# Changing an antibody against ribosomal protein L14e

The target is archaeal 50S ribosomal protein L14e.

Target sequence: MTAIETGRVCIKTRGRNAGKYCIITETIDDNYVTITGPKALNKIKTKKCNIDHLALTGKKLDIKDKATEKDVEEAIESANLTDTFKQGLKL

Starting Fv, numbered sequentially along each chain: VH: QVQLQQPGAELVMPGASVKLSCKASGYTFTDYDMHWVKQRPGEGLEWIGEINPYNDKTNDNQKFKGKATLTVDKSSSTAYMQLSSLTSEDSAVYYCARVDYLKGPGSGFDYWGQGTSVTVSS VL: DIQMTQSPSSLSASLGGKVTITCKASQDIYKLLAWYQHKPGKGPRLLIHYASTLQPGIPSRFSGSGSGRDYSFSISNLEPVDIATYYCLQYANGATFGAGTKLELK

This is the structural model for those sequences.
């Protein structure tokens, strides 16, 4: 079992979305995963992302591979992380 | 001031069960996962499992499946661990600890209780 | 399960000196590693998280580094208050402590 897995809560480290939380929804290969914010919470659309642009956290949510953005949003709410995802890292 | 308050000691009989408490204060109890850790005399630290107090989901070390049961009482901000079918191998100090998910990748276990010393008498 | 191999199991060092402790994970843990100080009769104290990030209030003579599977922790300018047992913790998948390192002063 590896830390790069579906349900892993991550933080974007690069680009205009740096500092925002996201969740891995699918592993693609050794370098890429699919992530979502989801869009409704923090504007990060479901998209392919280089693992090197992510900082992993110790938190994993219980979601299925290729979960919809709605399913991911519900999992975030169930874990009491909605405000965390909306706010991102506090500077 | 984050505090995790645990009773200092419990003396229990072999074959019985005990329910250890960890009362949280100084923060919003349901915002942070709670973990439990065992340390036998003269030995290192061993992770038992974790519980999300918001939704009651647990993730347990397989070694403690059937031995330890984690629960919470949200109304009293208290986490519990029940140890069942006690033997001398269960004599140890048991700690509760929380995880701060509000800071970056997470901090590991940032605040710990003082520990409860459980002695299983012969 | 992720296994953590911590070395050495014990150390003796002089006041003012420097010690280094290592932990090796059985797989990549992506810097999801913390270092703890543990003194008898107290709960463990978090020193460093995310491999190298010092907790607020922890002196800068404590440091951590590493990535992948290989992590190091150092204490410089050793003081008597540093007598303790030190543990690494992986928190990438569940949690696993290293076996610990007892530090004594000569």
């Amino acid at each position: 079992m590896t830390a790069i897995e579906t349900g892993r809560v991550c933080i974007k480290t690069r680009g205009r979305n740096a500092g925002k939380y996201c969740i891995i929804t699918e592993t693609i290969d050794d370098n890429y995963v699919t992530i979502t914010g989801p869009k409704a919470l923090n504007k990060i659309k479901t998209k392919k992302c280089n693992i090197d642009h992510l900082a992993l956290t110790g938190k994993k949510l219980d979601i299925k591979d290729k979960a919809t953005e709605k399913d991911v949003e519900e999992a975030i709410e169930s874990a009491n992380l909605t405000d965390t995802f909306k706010q991102g890292l506090k500077l | 001031q984050v505090q995790l308050q645990q009773p200092g000691a419990e003396l229990v009989m072999p074959g019985a069960s005990v329910k250890l408490s960890c009362k949280a204060s100084g923060y919003t109890f349901t915002d942070y996962d709670m973990h439990w850790v065992k340390q036998r005399p003269g030995e290192g630290l061993e992770w038992i499992g974790e519980i999300n107090p918001y939704n009651d989901k647990t993730n347990d070390n397989q070694k403690f499946k059937g031995k330890a049961t984690l629960t919470v009482d949200k109304s009293s901000s208290t986490a519990y661990m029940q140890l069942s079918s006690l033997t001398s191998e269960d004599s140890a100090v048991y700690y509760c600890a929380r995880v701060d998910y509000l800071k970056g990748p997470g901090s590991g276990f940032d605040y710990w209780g003082q520990g409860t010393s459980v002695t299983v008498s012969s | 399960d992720i296994q953590m191999t911590q070395s050495p199991s014990s150390l003796s060092a002089s006041l003012g000196g420097k010690v280094t402790i290592t932990c090796k994970a059985s797989q990549d843990i992506y810097k999801l590693l913390a270092w703890y100080q543990h003194k008898p009769g107290k709960g463990p104290r978090l020193l460093i998280h995310y491999a190298s990030t010092l907790q607020p209030g922890i002196p800068s003579r404590f440091s951590g580094s590493g990535s992948g599977r290989d992590y190091s922790f150092s204490i410089s300018n050793l003081e008597p208050v540093d007598i303790a047992t030190y543990y690494c913790l992986q928190y990438a998948n569940g949690a696993t402590f290293g076996a610990g390192t007892k530090l004594e002063l000569k």

All structures and binding effects here come from computer prediction, not laboratory measurement.

## Round 1

Do VH K103->I and VL Y30->I enhance affinity over the starting design, our current lead?

Prediction: No, affinity is greatly diminished.

In the lead, VL Y30 in CDR-L1 rests against target A3, I4 and L56, while VH K103 in CDR-H3 grazes target Y21 and L89. Isoleucine may cover the first patch less well than a flat ring, but the variant cannot be placed reliably.

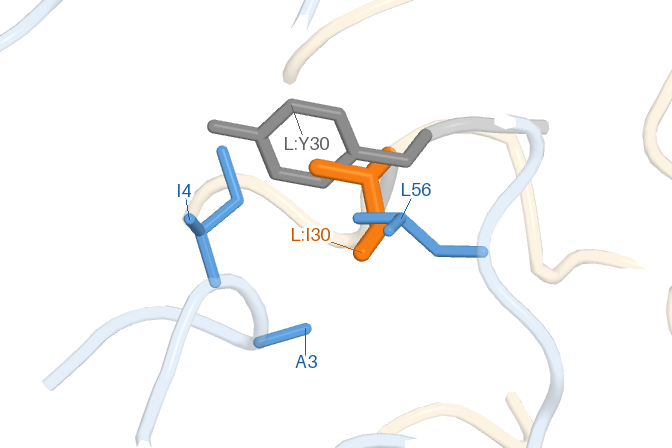
VL Y30->I, with the old side chain gray, the new one orange, and target A3, I4 and L56 blue. Dashes in these pictures mark polar contacts in a single prediction; only those that persist from model to model count as bonds in the text.

## Round 2

Does a variant with VH Y54->L, Y101->F and K103->V at least match the current lead?

Prediction: No, it falls far short.

VH Y54 in CDR-H2 lies against target S78 and N80; leucine keeps only N80. Hydrogen bonds from VH T30 and N55 to that stretch disappear, suggesting that the ring steadies its neighbours. VH F101 adds contact with target G58, and VH V103 stays peripheral.

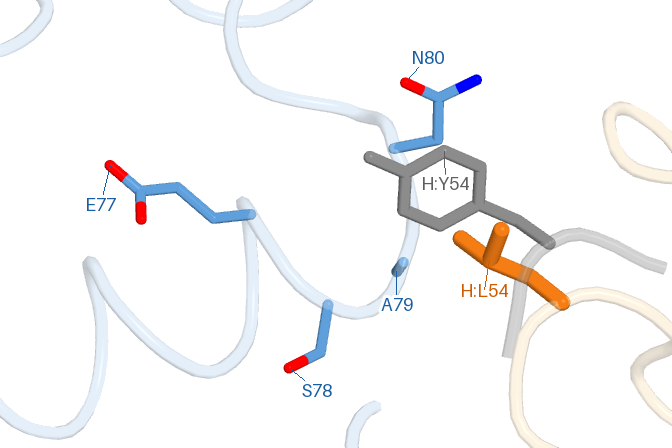
VH Y54->L beside target E77, S78, A79 and N80.

## Round 3

Do VH N55->F, VH G104->M and VL Y91->Q tend to improve or spoil binding?

Prediction: They tend to spoil it badly.

Phenylalanine cannot reproduce the hydrogen bond from VH N55 to the target's S78 backbone. Methionine adds bulk where VH G104 skims target I11 and T57. Either could hurt, though no dependable complex emerges.

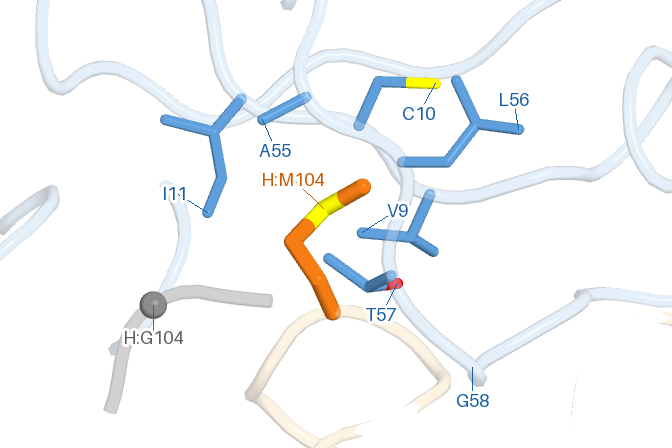
VH G104->M, overlaid on the earlier pose, near target V9, I11, L56 and T57.

## Round 4

Is VH K57->L with VL Y91->D a gain-of-affinity pair?

Prediction: No, it sharply reduces affinity.

Leucine cannot form the salt bridge between VH K57 in CDR-H2 and target D62. Aspartate brings charge to where VL Y91 in CDR-L3 brushes target G58. Both are plausible costs, with the new geometry uncertain.

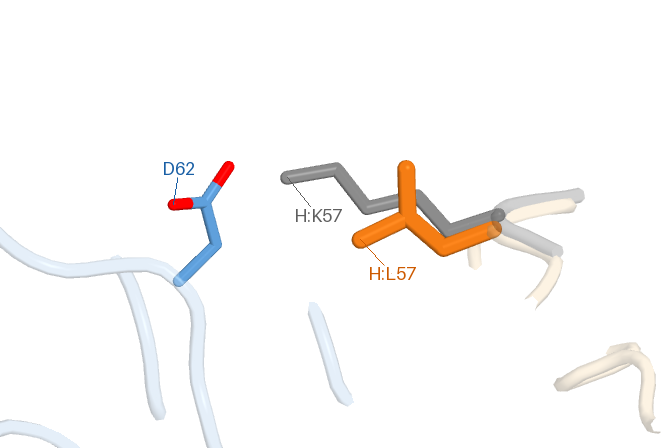
VH K57->L, overlaid on the earlier pose, beside target D62.

## Round 5

What is the net effect of VL Y30->W, L32->E and Y91->V?

Prediction: A large net loss in binding.

VL L32 sits against target L56 and T57, beside the patch under VL Y30. Burying a charged glutamate there is probably costly, and tryptophan may crowd it. The variant has no convincing placement to check this against.

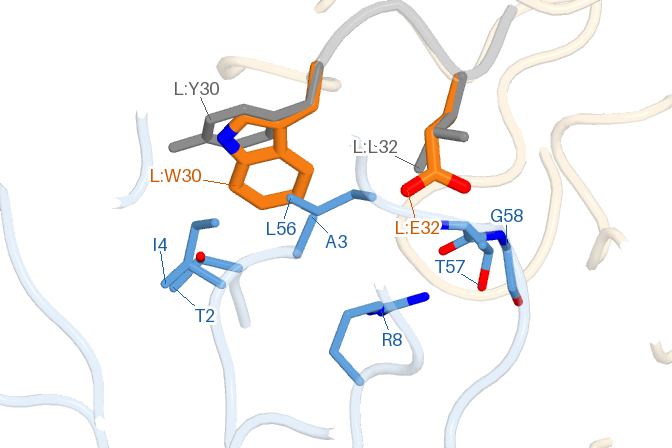
VL Y30->W and L32->E, overlaid on the earlier pose, near target A3, I4, L56 and T57.

## Round 6

True or false: would VH Y54->V, VH G104->K and VL Y30->F outperform the current lead?

Prediction: False, they would underperform by far.

VL Y30 loses only its hydroxyl, but valine removes the ring facing target S78 and N80, and lysine adds length and charge near target I11. The resulting contacts are unresolved.

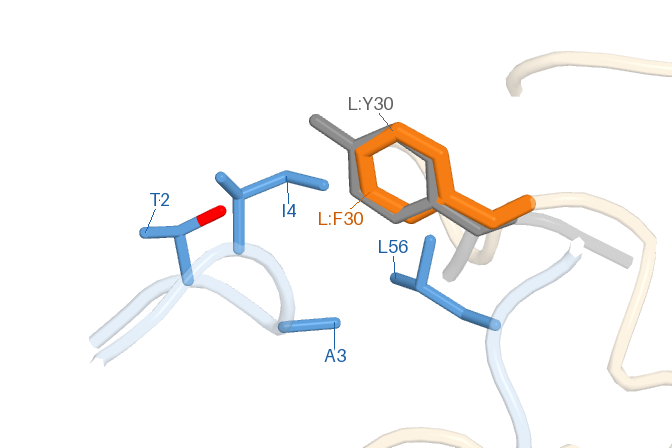
VL Y30->F beside target T2, A3, I4 and L56.

## Round 7

Do VH N52->R, VH Y101->I and VL Y91->F enhance affinity?

Prediction: No, it is much diminished.

VH N52 lies at the edge of target K59, and VH Y101 leans on that lysine. Arginine could repel it, although no trustworthy arrangement shows this.

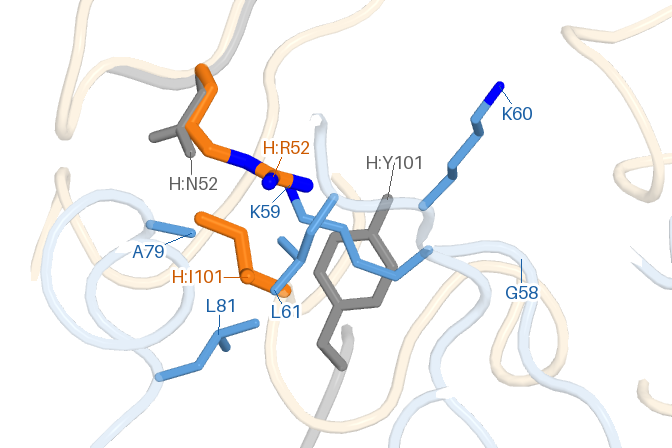
VH Y101->I and N52->R, overlaid on the earlier pose, near target G58, K59 and A79.

## Round 8

Do VH K57->N and VL L32->Q clear the bar set by the current lead?

Prediction: No, they miss it widely.

Asparagine lacks the charge that pairs with target D62, and glutamine makes the contact with target L56 more polar. With the binding mode unsettled, either may be responsible.

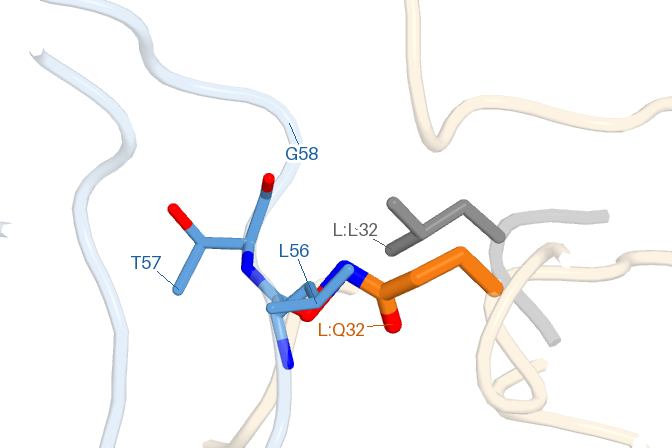
VL L32->Q beside target L56, T57 and G58.

## Round 9

Would you expect VH N52->Y and VL Y30->R to improve or spoil binding?

Prediction: They spoil it severely.

Tyrosine may be too bulky beside target K59 and A79, while arginine offers charge to the nonpolar target A3, I4 and L56. The complex is too uncertain to confirm either idea.

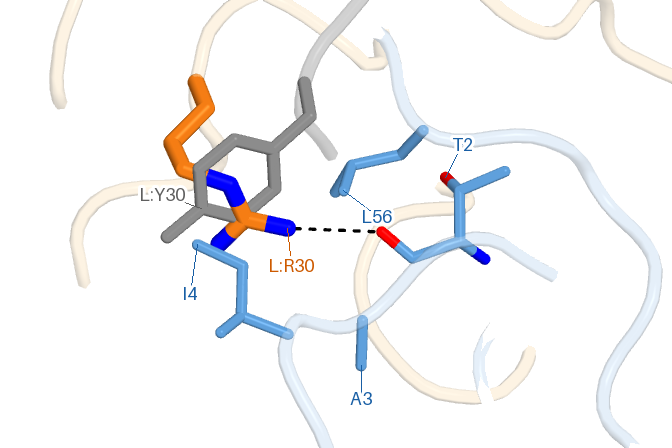
VL Y30->R beside target T2, A3, I4 and L56.

## Round 10

Do VL Y30->P and Y91->F bring a gain in affinity?

Prediction: No, they reduce it.

Proline still meets target A3, I4 and L56, phenylalanine settles onto target G58, and VH L102 engages target Y21 and L81. Lost hydrogen bonds may outweigh this: VH P105 releases the target's G58 backbone, and VL Q27 its M1 backbone.

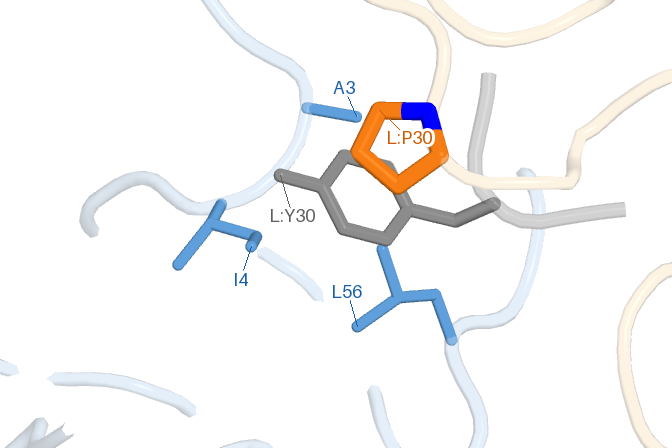
VL Y30->P beside target A3, I4 and L56.

## Round 11

What is the net effect of VH D31->N, VL Y30->L and VL Y91->L?

Prediction: A heavy loss in binding.

VH D31 in CDR-H1 hydrogen-bonds to target N80, as asparagine could in principle. The leucines replace rings near target I4 and G58. No reliable contacts are available to explain the loss.

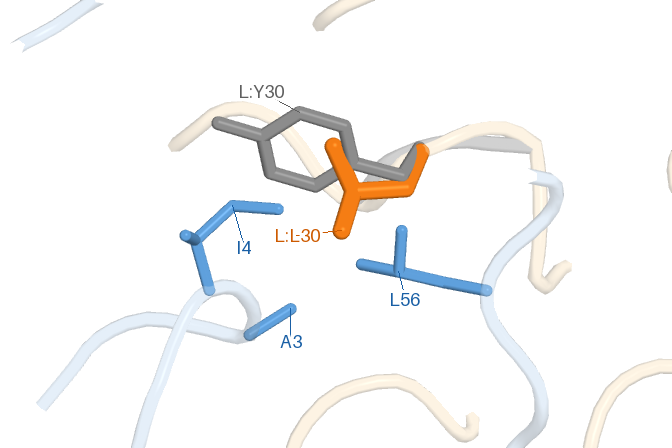
VL Y30->L, overlaid on the earlier pose, near target A3, I4 and L56.

## Round 12

True or false: would VH D33->T, VH Y101->W and VL A92->E beat the current lead?

Prediction: False, they would trail far behind.

Threonine cannot keep the salt bridge from VH D33 to target K59, and tryptophan enlarges the ring beside it. VL A92 bonds to target R8 through its backbone, so glutamate need not help. Where this variant sits is unclear.

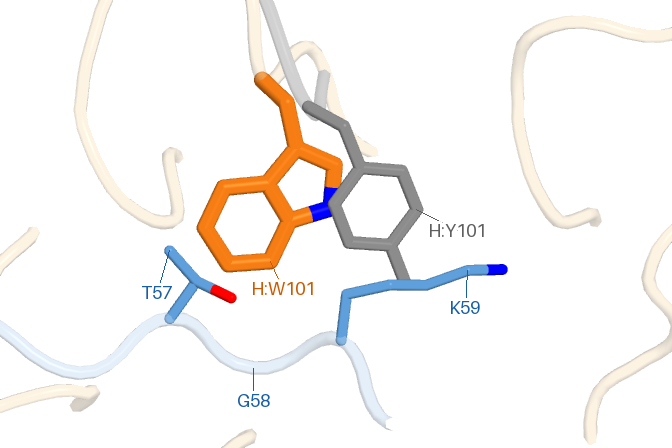
VH Y101->W, overlaid on the earlier pose, near target T57, G58 and K59.

## Round 13

Do VH L102->I, VL Y30->L and VL Y50->R enhance affinity?

Prediction: No, it is strongly diminished.

VH L102 only brushes the target, whereas isoleucine nestles among target V9, Y21, K59, L81 and T84. VL L30 keeps the tyrosine's partners. However, VH P105 loses its backbone bond to target G58, and VL R50 in CDR-L2 puts charge near target L56, possibly outweighing the extra packing.

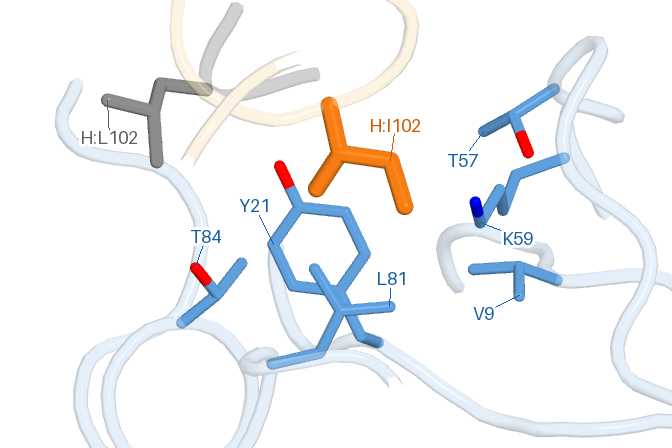
VH L102->I among target V9, Y21, K59, L81 and T84.

## Round 14

Do VH Y101->L, K103->F and D110->G at least match the current lead?

Prediction: Yes, and they surpass it.

Within CDR-H3, L101 gives up the tyrosine's contact with target K59, F103 skims target I11 and L89, and position 110 still makes no lasting contact. VH P105 trades its bond to target G58 for one to T57 and now lies against target Y21 and K59. VL Q27 releases target M1.

The loop may simply seat better, but no single change can take the credit. All three are carried forward.

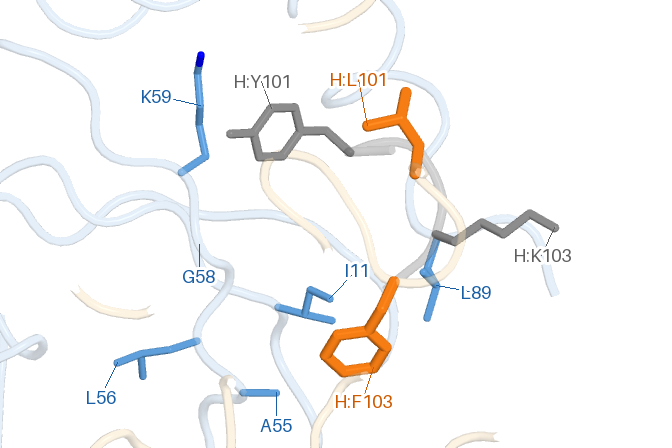
VH Y101->L and K103->F near target I11, G58, K59 and L89.

## Round 15

Do VH Y54->Q and F103->L tend to improve or spoil binding?

Prediction: They tend to spoil it greatly.

Flexible glutamine replaces the ring against target S78 and N80, while leucine shrinks the side chain near target I11 and L89. Lost packing is a possible cause, but no clear binding mode emerges.

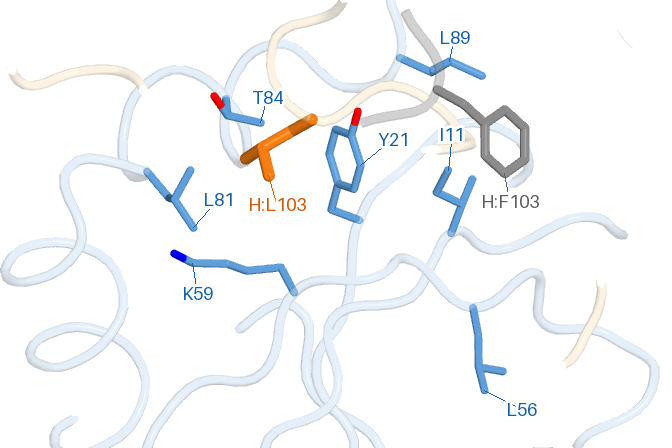
VH F103->L, overlaid on the earlier pose, near target I11, Y21 and L89.

## Round 16

Is VH Y54->V with VH L102->W a gain-of-affinity pair?

Prediction: No, affinity drops steeply.

Valine hardly reaches target S78 and N80, and tryptophan loses leucine's light touch on target L89. As in round 2, the hydrogen bonds from VH T30 and N55 vanish, again suggesting that VH Y54 supports them.

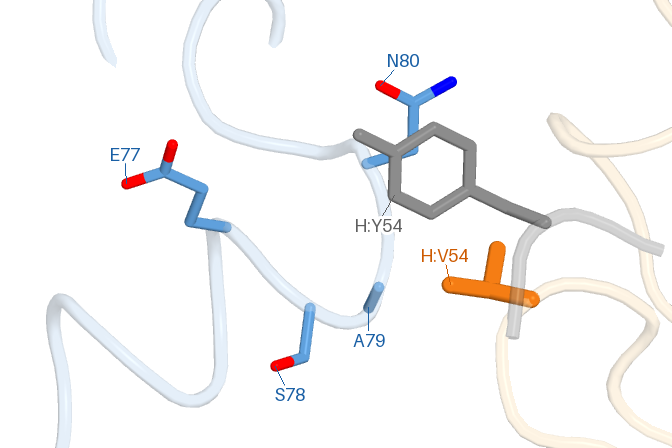
VH Y54->V beside target E77, S78, A79 and N80.

## Round 17

What is the net effect of VH F109->D and VL A95->F?

Prediction: A net gain in binding.

Neither position, in CDR-H3 and CDR-L3 respectively, holds the target before or after, so the effect is presumably indirect. The antibody shifts: VH L101 meets target G58 and bonds to it backbone to backbone, while VH L102 rests on target Y21. VH P105 relinquishes target Y21, T57 and K59. Both changes are kept.

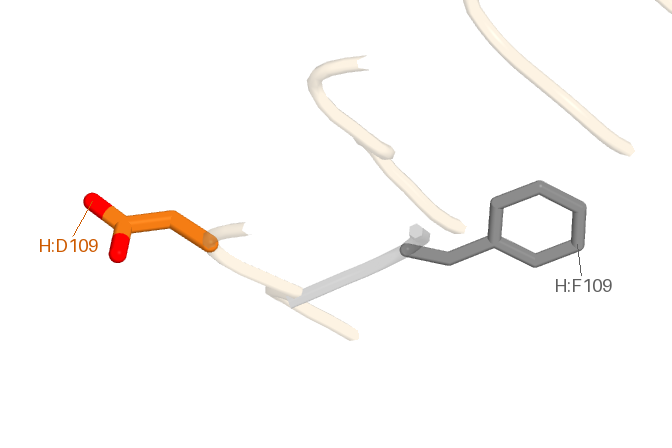
VH F109->D, with the old binder overlaid on the new pose and no target residue near enough to draw.

## What does this target want from a binder?

The best design combines VH Y101->L, K103->F, F109->D and D110->G with VL A95->F. It is predicted to be far better than the start, with a confidently modelled interface.

Final sequence: VH: QVQLQQPGAELVMPGASVKLSCKASGYTFTDYDMHWVKQRPGEGLEWIGEINPYNDKTNDNQKFKGKATLTVDKSSSTAYMQLSSLTSEDSAVYYCARVDLLFGPGSGDGYWGQGTSVTVSS VL: DIQMTQSPSSLSASLGGKVTITCKASQDIYKLLAWYQHKPGKGPRLLIHYASTLQPGIPSRFSGSGSGRDYSFSISNLEPVDIATYYCLQYANGFTFGAGTKLELK

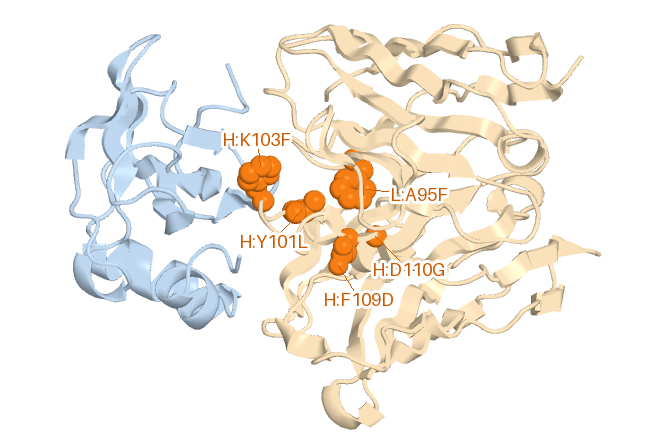
The final complex, with the target pale blue, the binder pale orange and side chains that differ from the start as orange spheres.

The predictions favor complementary charges: acidic VH D33 against target K59, and basic VH K57 against target D62. Along target S78 to N80, they favor aromatic VH Y54 amid hydrogen bonds from VH D31, N52, N55 and the T30 backbone.

On VL, they favor Y30 and nonpolar L32 over the target patch of A3, I4, L56 and T57. The VL Y91 ring covers target G58, and the VL A92 backbone bonds to target R8. In CDR-H3, leucines at VH 101 and 102 suit target G58, Y21 and K59.

They argue against removing the salt bridges, shrinking VH Y54, replacing VL Y30 or making VL L32 polar, though each was tested only alongside other changes. Both predicted gains rearrange CDR-H3 contacts while sparing these anchors, and both include positions with no steady hold on the target.